Client: The target is a DUF4087 domain-containing protein from Alphaproteobacteria: MPGLSILFFLLASPLETRCGWLDNPSPANWWLTDRDGEWVLMLQGAHDRNGFIDAPWDTGAGDWVETNGSYGYGCGCFIGSVDPATGWATSVIRVQPLPLAQCRQDPALPPR

The starting nanobody, numbered sequentially, is: EVQLVESGGGLVQAGGSLRLSCVASGIAIDKIIVAWYRQPPGNERDWVATIFRDEVFYADSVKGRFTVSRDNAKNTLYLQMNSLEPEDTATYYCWDLRRDIWGQGTLVTVSS

Structure prediction before any mutation:
């Protein structure tokens, strides 16, 4: 018995964990650089696209390098999804700050 | 070496128009996140617009009056400014967001 109705199938991006350099050098501009590329989390004027603004951040000893007042960069992961065609994170469920050493010791990342 | 050079500023009466240019060298303009910022006399820099891939984002204060466009063959970003107001008086900068590279700026003065 064919029980499958014809539905307009909405494709969802898979959830994954992506880790690398987490940049916030200026207000409302965030991205993460991992081994696969650079993923925009937020740009000024486009801050509500993927849940990043409301995503919980894990507590812990995440280090932060200040390059512009309180803005700068650190090491971390986000849990979510990306679209390589656009360069955006398409969902951000959670952010996990990490010690700087984890990114500095990773040969797949640009040195900092 | 990546460089950005702005031009096209000048004196214009309220209600008038100007087109600013930002010429990139050392990198293709369509491969970067580029923003227009402006600094009014005696004030901090304010965000005006950002272009990333095929998307442009505008500050509310300029929506409908300013338009960003790009000519990849000339490696140039444009800011078309219409219906100018005295409050638009500022030095205008283009900025490579990820590399933190600013141009020297071009002054726009809007007289009442």
């Amino acid at each position: 018995m064919p029980g499958l109705s014809i539905l307009f199938f909405l494709l969802a991006s898979p959830l994954e964990t992506r880790c690398g350099w987490l940049d916030n050098p200026s207000p409302a501009n965030w991205w993460l650089t991992d081994r696969d590329g650079e993923w925009v989390l937020m740009l000024q004027g486009a801050h509500d696209r993927n849940g990043f603004i409301d995503a919980p951040w894990d507590t812990g000893a995440g280090d932060w390098v200040e390059t512009n007042g309180s803005y700068g960069y650190g090491c971390g992961c986000f849990i979510g999804s990306v679209d390589p065609a656009t360069g955006w994170a398409t969902s951000v469920i959670r952010v996990q700050p990490l010690p700087l050493a984890q990114c500095r010791q990773d040969p797949a990342l640009p040195p900092r | 070496e990546v460089q950005l050079v702005e031009s096209g500023g000048g004196l214009v009466q309220a209600g008038g128009s100007l087109r600013l240019s930002c010429v990139a060298s050392g990198i293709a303009i369509d491969k970067i996140i580029v923003a227009w910022y402006r600094q009014p006399p005696g004030n901090e820099r304010d965000w005006v617009a950002t272009i990333f891939r095929d998307e442009v984002f505008y500050a509310d204060s300029v929506k409908g009056r300013f338009t960003v466009s790009r000519d990849n063959a000339k490696n140039t970003l444009y800011l078309q400014m219409n219906s100018l107001e005295p409050e638009d008086t500022a030095t205008y900068y283009c900025w490579d967001l990820r590399r933190d590279i600013w141009g020297q700026g071009t002054l726009v003065t809007v007289s009442s």

Consultant: All structures and binding changes here are computed predictions, not laboratory measurements.

Client: The first step is Phe52→Leu + Phe57→Tyr in the binder's CDR2. Would you expect stronger or weaker binding?

Consultant: Far weaker, by prediction. Phe52 originally rests against the target's Val40, Leu43, Gly87 and Trp88, and Phe57 against its Gly45, Ala46 and Trp88. Removing one ring and adding a hydroxyl to the other may disturb this largely nonpolar fit, but the variant cannot be placed reliably.

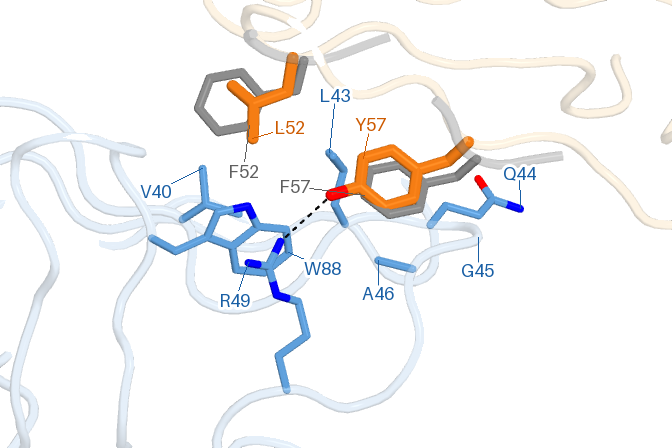
Phe52→Leu + Phe57→Tyr, with old side chains gray, new ones orange, and target residues, including Val40, Leu43 and Trp88, blue. Dashes in these pictures mark polar contacts in a single prediction; the text follows the consensus of the predictions, so the two can differ.

Client: Compare Phe52→Leu + Glu55→Phe with the current lead, still the starting design. Which should bind more tightly?

Consultant: The lead, by a wide predicted margin. Glu55 in CDR2 forms a salt bridge with target Arg49 and a hydrogen bond with target Trp88, and phenylalanine can make neither. The binder shifts, putting Leu52 against the target's Trp31 and Glu38, and Phe55 against its Ala85, Thr86 and Gly87.

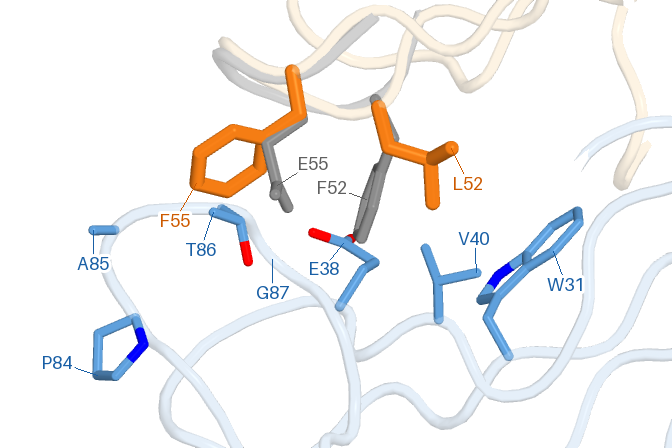
Phe52→Leu + Glu55→Phe near target Trp31, Glu38 and Thr86, with the old binder overlaid on the new pose.

Client: What happens to binding with Leu97→Ser + Arg98→His in CDR3?

Consultant: It is predicted to fall sharply. Leu97 contacts target Asn29 and Trp31, while Arg98 lies against that tryptophan and pairs with target Glu38. In a shifted pose, the small serine keeps only Trp31, and histidine hydrogen-bonds to Glu38 without the salt bridge. The binder's Ile33 and Phe52 also leave target Leu43.

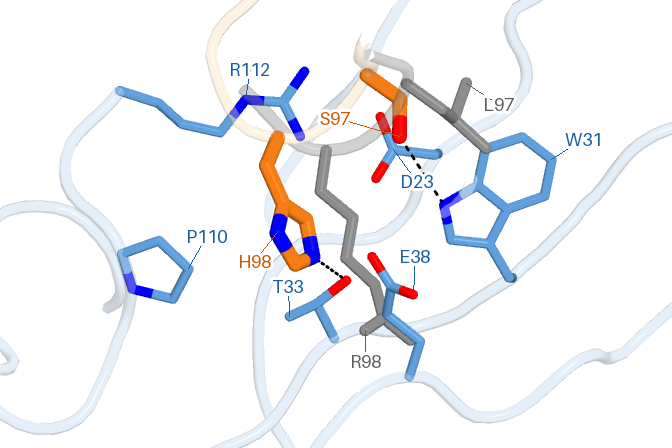
Leu97→Ser + Arg98→His near target Trp31, Glu38 and Pro110, with the old binder overlaid on the new pose.

Client: Is Phe52→Tyr + Asp100→Gly predicted to be the better binder?

Consultant: Yes, predicted better, and it becomes the current lead. Tyr52 keeps a ring against target Val40 and Leu43, though it loses the target's Gly87 and Trp88. Position 100 in CDR3 has no consistent contact before or after. The contacts don't explain the gain, and either mutation could contribute.

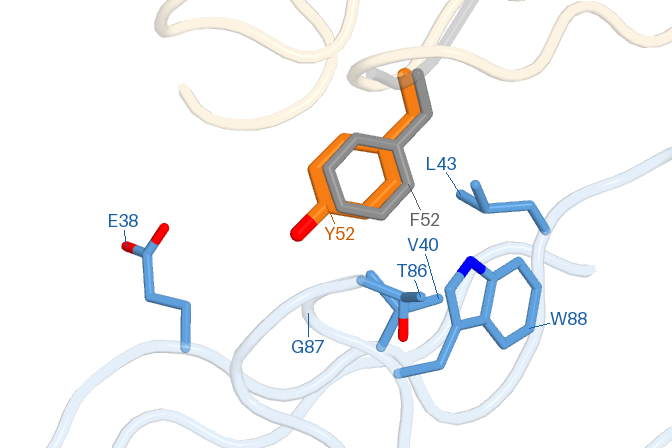
Phe52→Tyr beside target Val40, Leu43, Gly87 and Trp88.

Client: With Tyr52→Arg + Glu55→Met, would you call the result stronger or weaker?

Consultant: Much weaker in the prediction, with no dependable pose. Arginine brings a charge to where tyrosine meets the target's nonpolar Val40 and Leu43, and methionine cannot replace the salt bridge to target Arg49. Either could be costly.

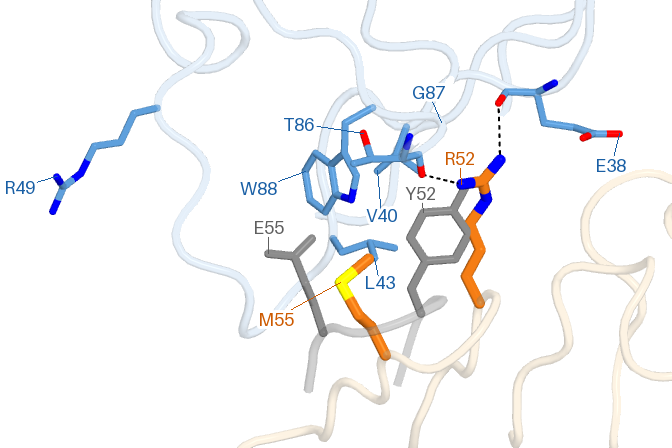
Tyr52→Arg + Glu55→Met with target Val40, Leu43, Arg49 and Trp88.

Client: Which should bind more tightly, Phe57→Trp + Arg98→Leu or the current lead?

Consultant: The lead is predicted to be far tighter. Tryptophan may be too bulky for Phe57's place against target Leu43, Gly45, Ala46 and Trp88, while leucine gives up the charge pairing with target Glu38. The variant's placement is uncertain, so these remain inferences.

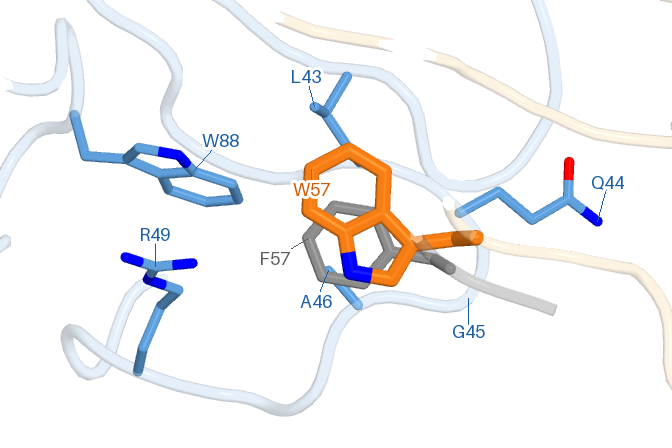
Phe57→Trp with target Leu43, Gly45, Ala46 and Trp88.

Client: How does binding respond to Leu97→Ala + Arg99→Ser?

Consultant: It is expected to drop steeply. Ala97 still touches target Trp31, and position 99 in CDR3 has no stable contact either way. However, binder Arg98 loses target Trp31, and binder Phe57 loses target Trp88. Leucine's bulk may support the surrounding fit, though this pair doesn't isolate it.

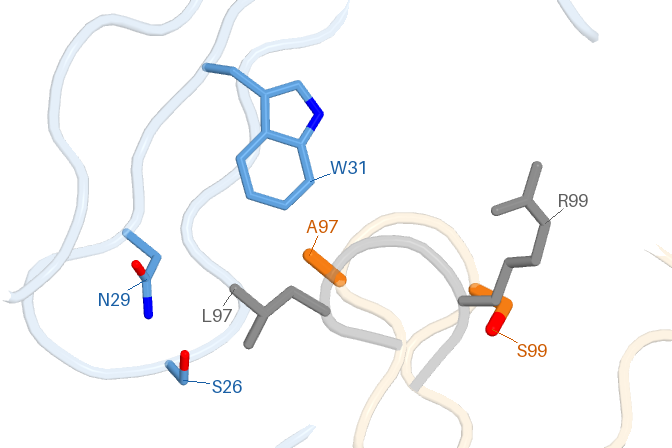
Leu97→Ala + Arg99→Ser with target Ser26, Asn29 and Trp31.

Client: Does Ile33→Leu + Tyr52→Ile come out as the better binder?

Consultant: No, predicted far worse. Ile33 in CDR1 only grazes the target's Trp31, Val40 and Leu43, and Tyr52 leans on the latter two. Both replacements are hydrophobic, yet no convincing pose emerges, which suggests that shape matters here too.

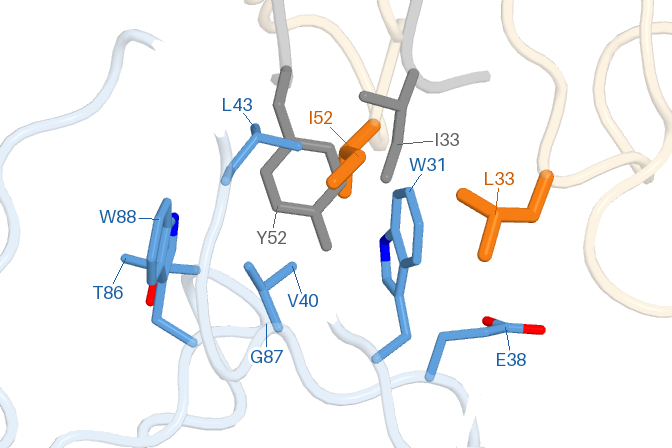
Ile33→Leu + Tyr52→Ile with target Trp31, Val40 and Leu43.

Client: Would Tyr52→Leu + Arg98→Lys make a stronger or weaker binder?

Consultant: A far weaker one, as modelled. Leu52 retains target Val40 and Leu43 and adds target Trp88, while Lys98 preserves arginine's contacts, salt bridge included. These local contacts hardly explain the drop, although binder Arg53 loses its hydrogen bonds to the target backbone at Pro84 and Ala85.

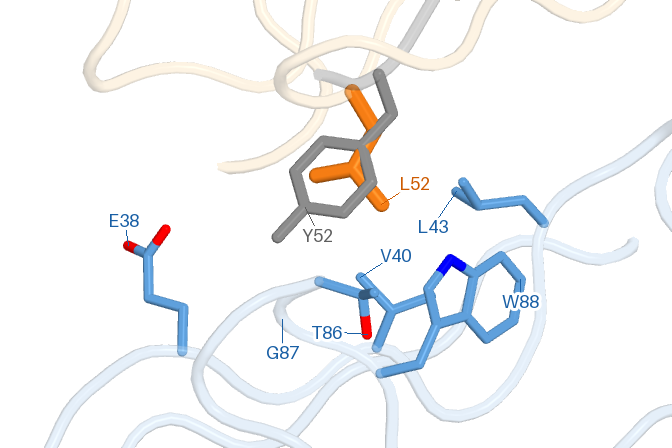
Tyr52→Leu beside target Val40, Leu43 and Trp88.

Client: Between Arg53→Met + Leu97→Trp and the current lead, which looks tighter?

Consultant: The prediction strongly favors the lead. Methionine's side chain cannot reproduce the hydrogen bonds from Arg53 in CDR2 to the target backbone at Pro84, Ala85 and Thr86. Tryptophan at 97 might also crowd target Trp31, but there is no trustworthy pose to check.

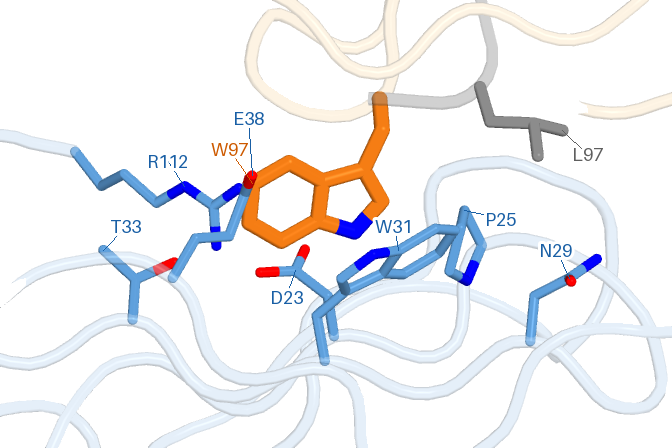
Leu97→Trp with target Pro25, Asn29 and Trp31.

Client: What happens to binding with Arg53→Ser + Glu55→Asp?

Consultant: It is predicted to stay about level, so the lead is unchanged. The shorter Asp55 still bonds with target Arg49 and Trp88. Ser53 loses arginine's backbone bonds and just brushes target Thr86, whose backbone now hydrogen-bonds to binder Tyr52. Arg53 therefore seems dispensable, at least in this combination.

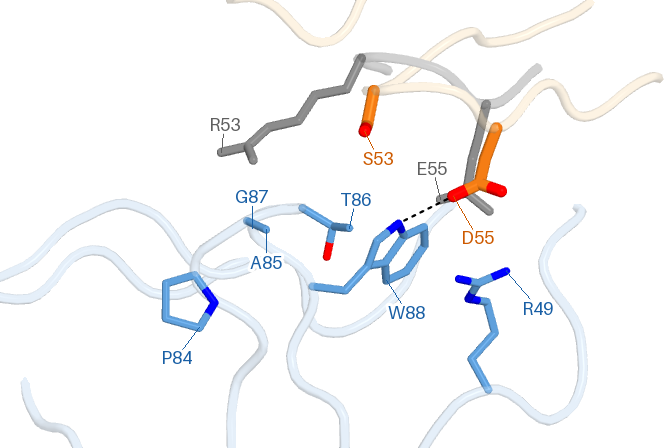
Arg53→Ser + Glu55→Asp with target Arg49, Thr86 and Trp88.

Client: Is Tyr52→Phe + Glu55→Asp predicted to bind better?

Consultant: No, predicted worse. Asp55 again keeps glutamate's partners, and Phe52 holds target Val40 and Leu43 while adding target Gly87. Since aspartate is tolerated in the previous step, the missing tyrosine hydroxyl is the likelier cause, though that step also changes position 53.

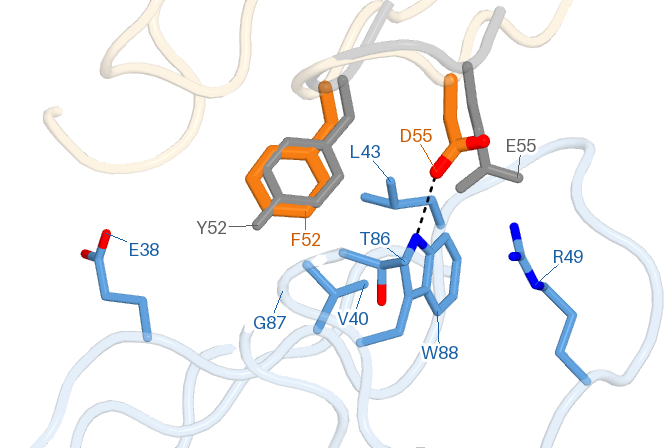
Tyr52→Phe + Glu55→Asp with target Val40, Leu43, Arg49 and Gly87.

Client: Would you call Ala28→Ile + Arg98→Phe stronger or weaker?

Consultant: Stronger, by prediction, and both mutations join the lead. Phe98 stays against target Trp31 and Glu38 without a salt bridge, and binder Leu97 regains target Asn29. A ring may suit the neighboring tryptophan well enough to make the charge unnecessary. Position 28 in CDR1 makes no lasting contact in either form, but its contribution can't be excluded.

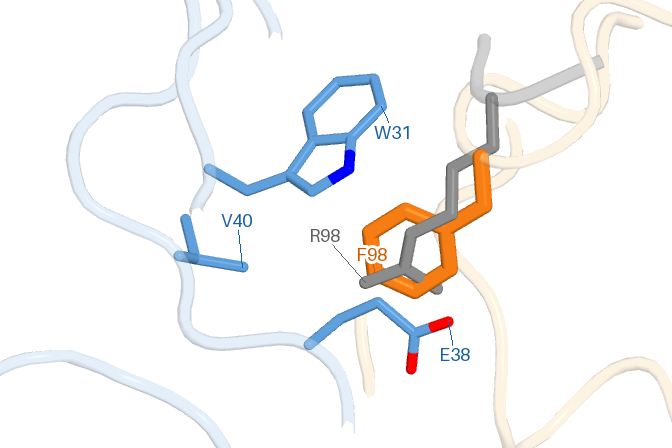
Arg98→Phe beside target Trp31, Glu38 and Val40.

Client: Compare Ile32→Ser + Val34→Leu with that new lead. Which should bind more tightly?

Consultant: The variant is predicted to, and it becomes the current lead. Neither CDR1 position steadily touches the target, before or after. Between them, however, Ile33 gains contact with target Trp31 and Val40, and the binder's Trp95 reaches target Pro25. The benefit may be indirect, through repositioning of the loop.

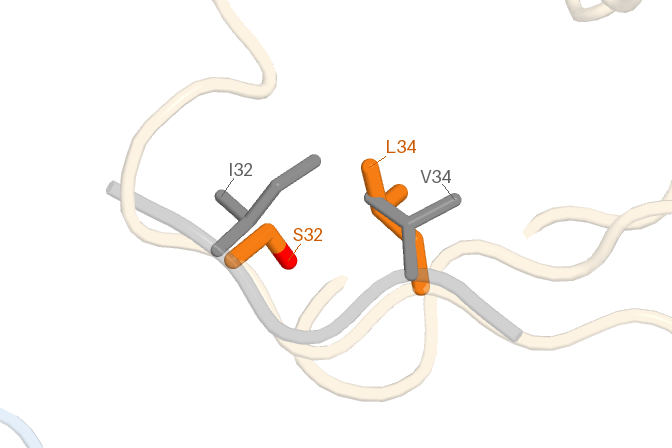
Ile32→Ser + Val34→Leu, with no target residue near enough to draw.

Client: What does Tyr52→Arg + Glu55→Phe do to binding?

Consultant: Predicted binding falls heavily, and the pose becomes uncertain. By now Tyr52 nestles against target Val40, Leu43, Gly87 and Trp88 and hydrogen-bonds to that glycine's backbone. Arginine probably fits this patch poorly, while Phe55 removes the acid that engages target Arg49 and Trp88.

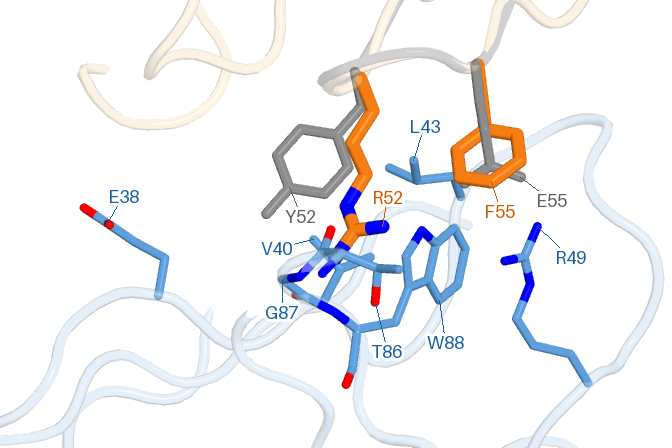
Tyr52→Arg + Glu55→Phe overlaid on the earlier pose, near target Val40, Arg49 and Trp88.

Client: Is Tyr52→His + Phe98→Tyr expected to be the better binder?

Consultant: No, predicted far worse. His52 loses target Trp88 and the hydrogen bond to target Gly87. Tyr98 keeps the target's Trp31 and Glu38 but loses its Val40, as does binder Ile33. Both new rings are more polar, which may suit this surface less well.

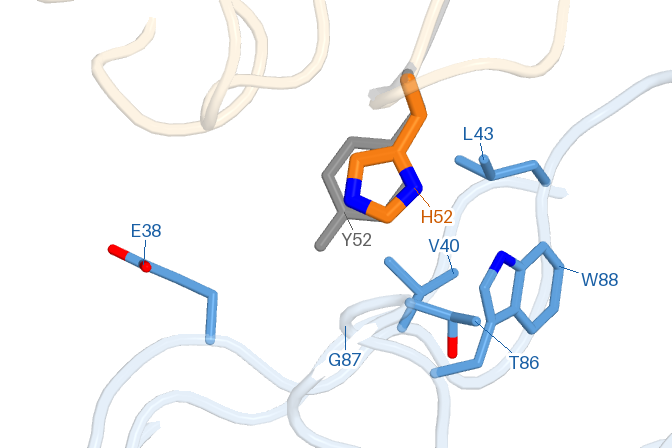
Tyr52→His beside target Val40, Leu43, Gly87 and Trp88.

Client: Which design comes out best overall?

Consultant: The one carrying Ala28→Ile + Ile32→Ser + Val34→Leu + Phe52→Tyr + Arg98→Phe + Asp100→Gly. It has a confidently modelled interface and is predicted to bind far better than the start: EVQLVESGGGLVQAGGSLRLSCVASGIIIDKSILAWYRQPPGNERDWVATIYRDEVFYADSVKGRFTVSRDNAKNTLYLQMNSLEPEDTATYYCWDLFRGIWGQGTLVTVSS

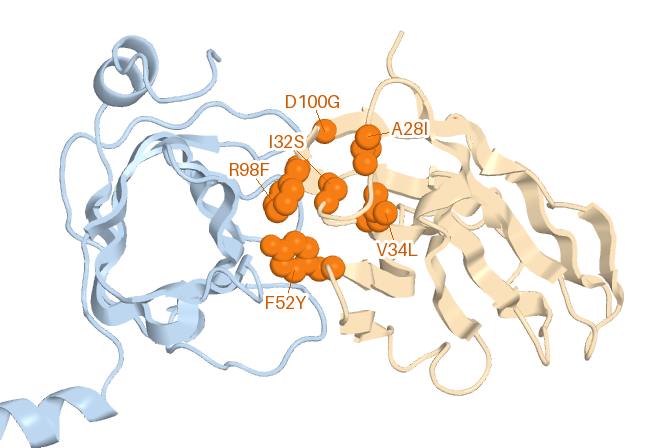
The final complex, with the target pale blue, the binder pale orange and side chains that differ from the start as orange spheres.

Client: So what does this target want from a binder?

Consultant: The predictions favor tyrosine at binder position 52, with its ring on target Val40 and Leu43 and a hydrogen bond to the nearby backbone. They favor an acid at 55, facing target Arg49 and Trp88. Around target Trp31 they favor hydrophobic side chains, supplied by the binder's Ile33, Leu97 and Phe98.

Binder Phe57 and framework Trp47 cover the target stretch from Leu43 to Ala46. Binder Trp95 meets target Pro25 and Ser26, and framework Tyr37 hydrogen-bonds to that serine. Binder Arg53 bonds to the target backbone at Ala85 but looks replaceable.

The predictions disfavor variants with aliphatic residues, arginine or histidine at 52, no acid at 55, or a much smaller or larger residue at 97. Those with tyrosine or tryptophan at 57 also fare poorly. Because every step pairs mutations, each single-position preference remains an inference.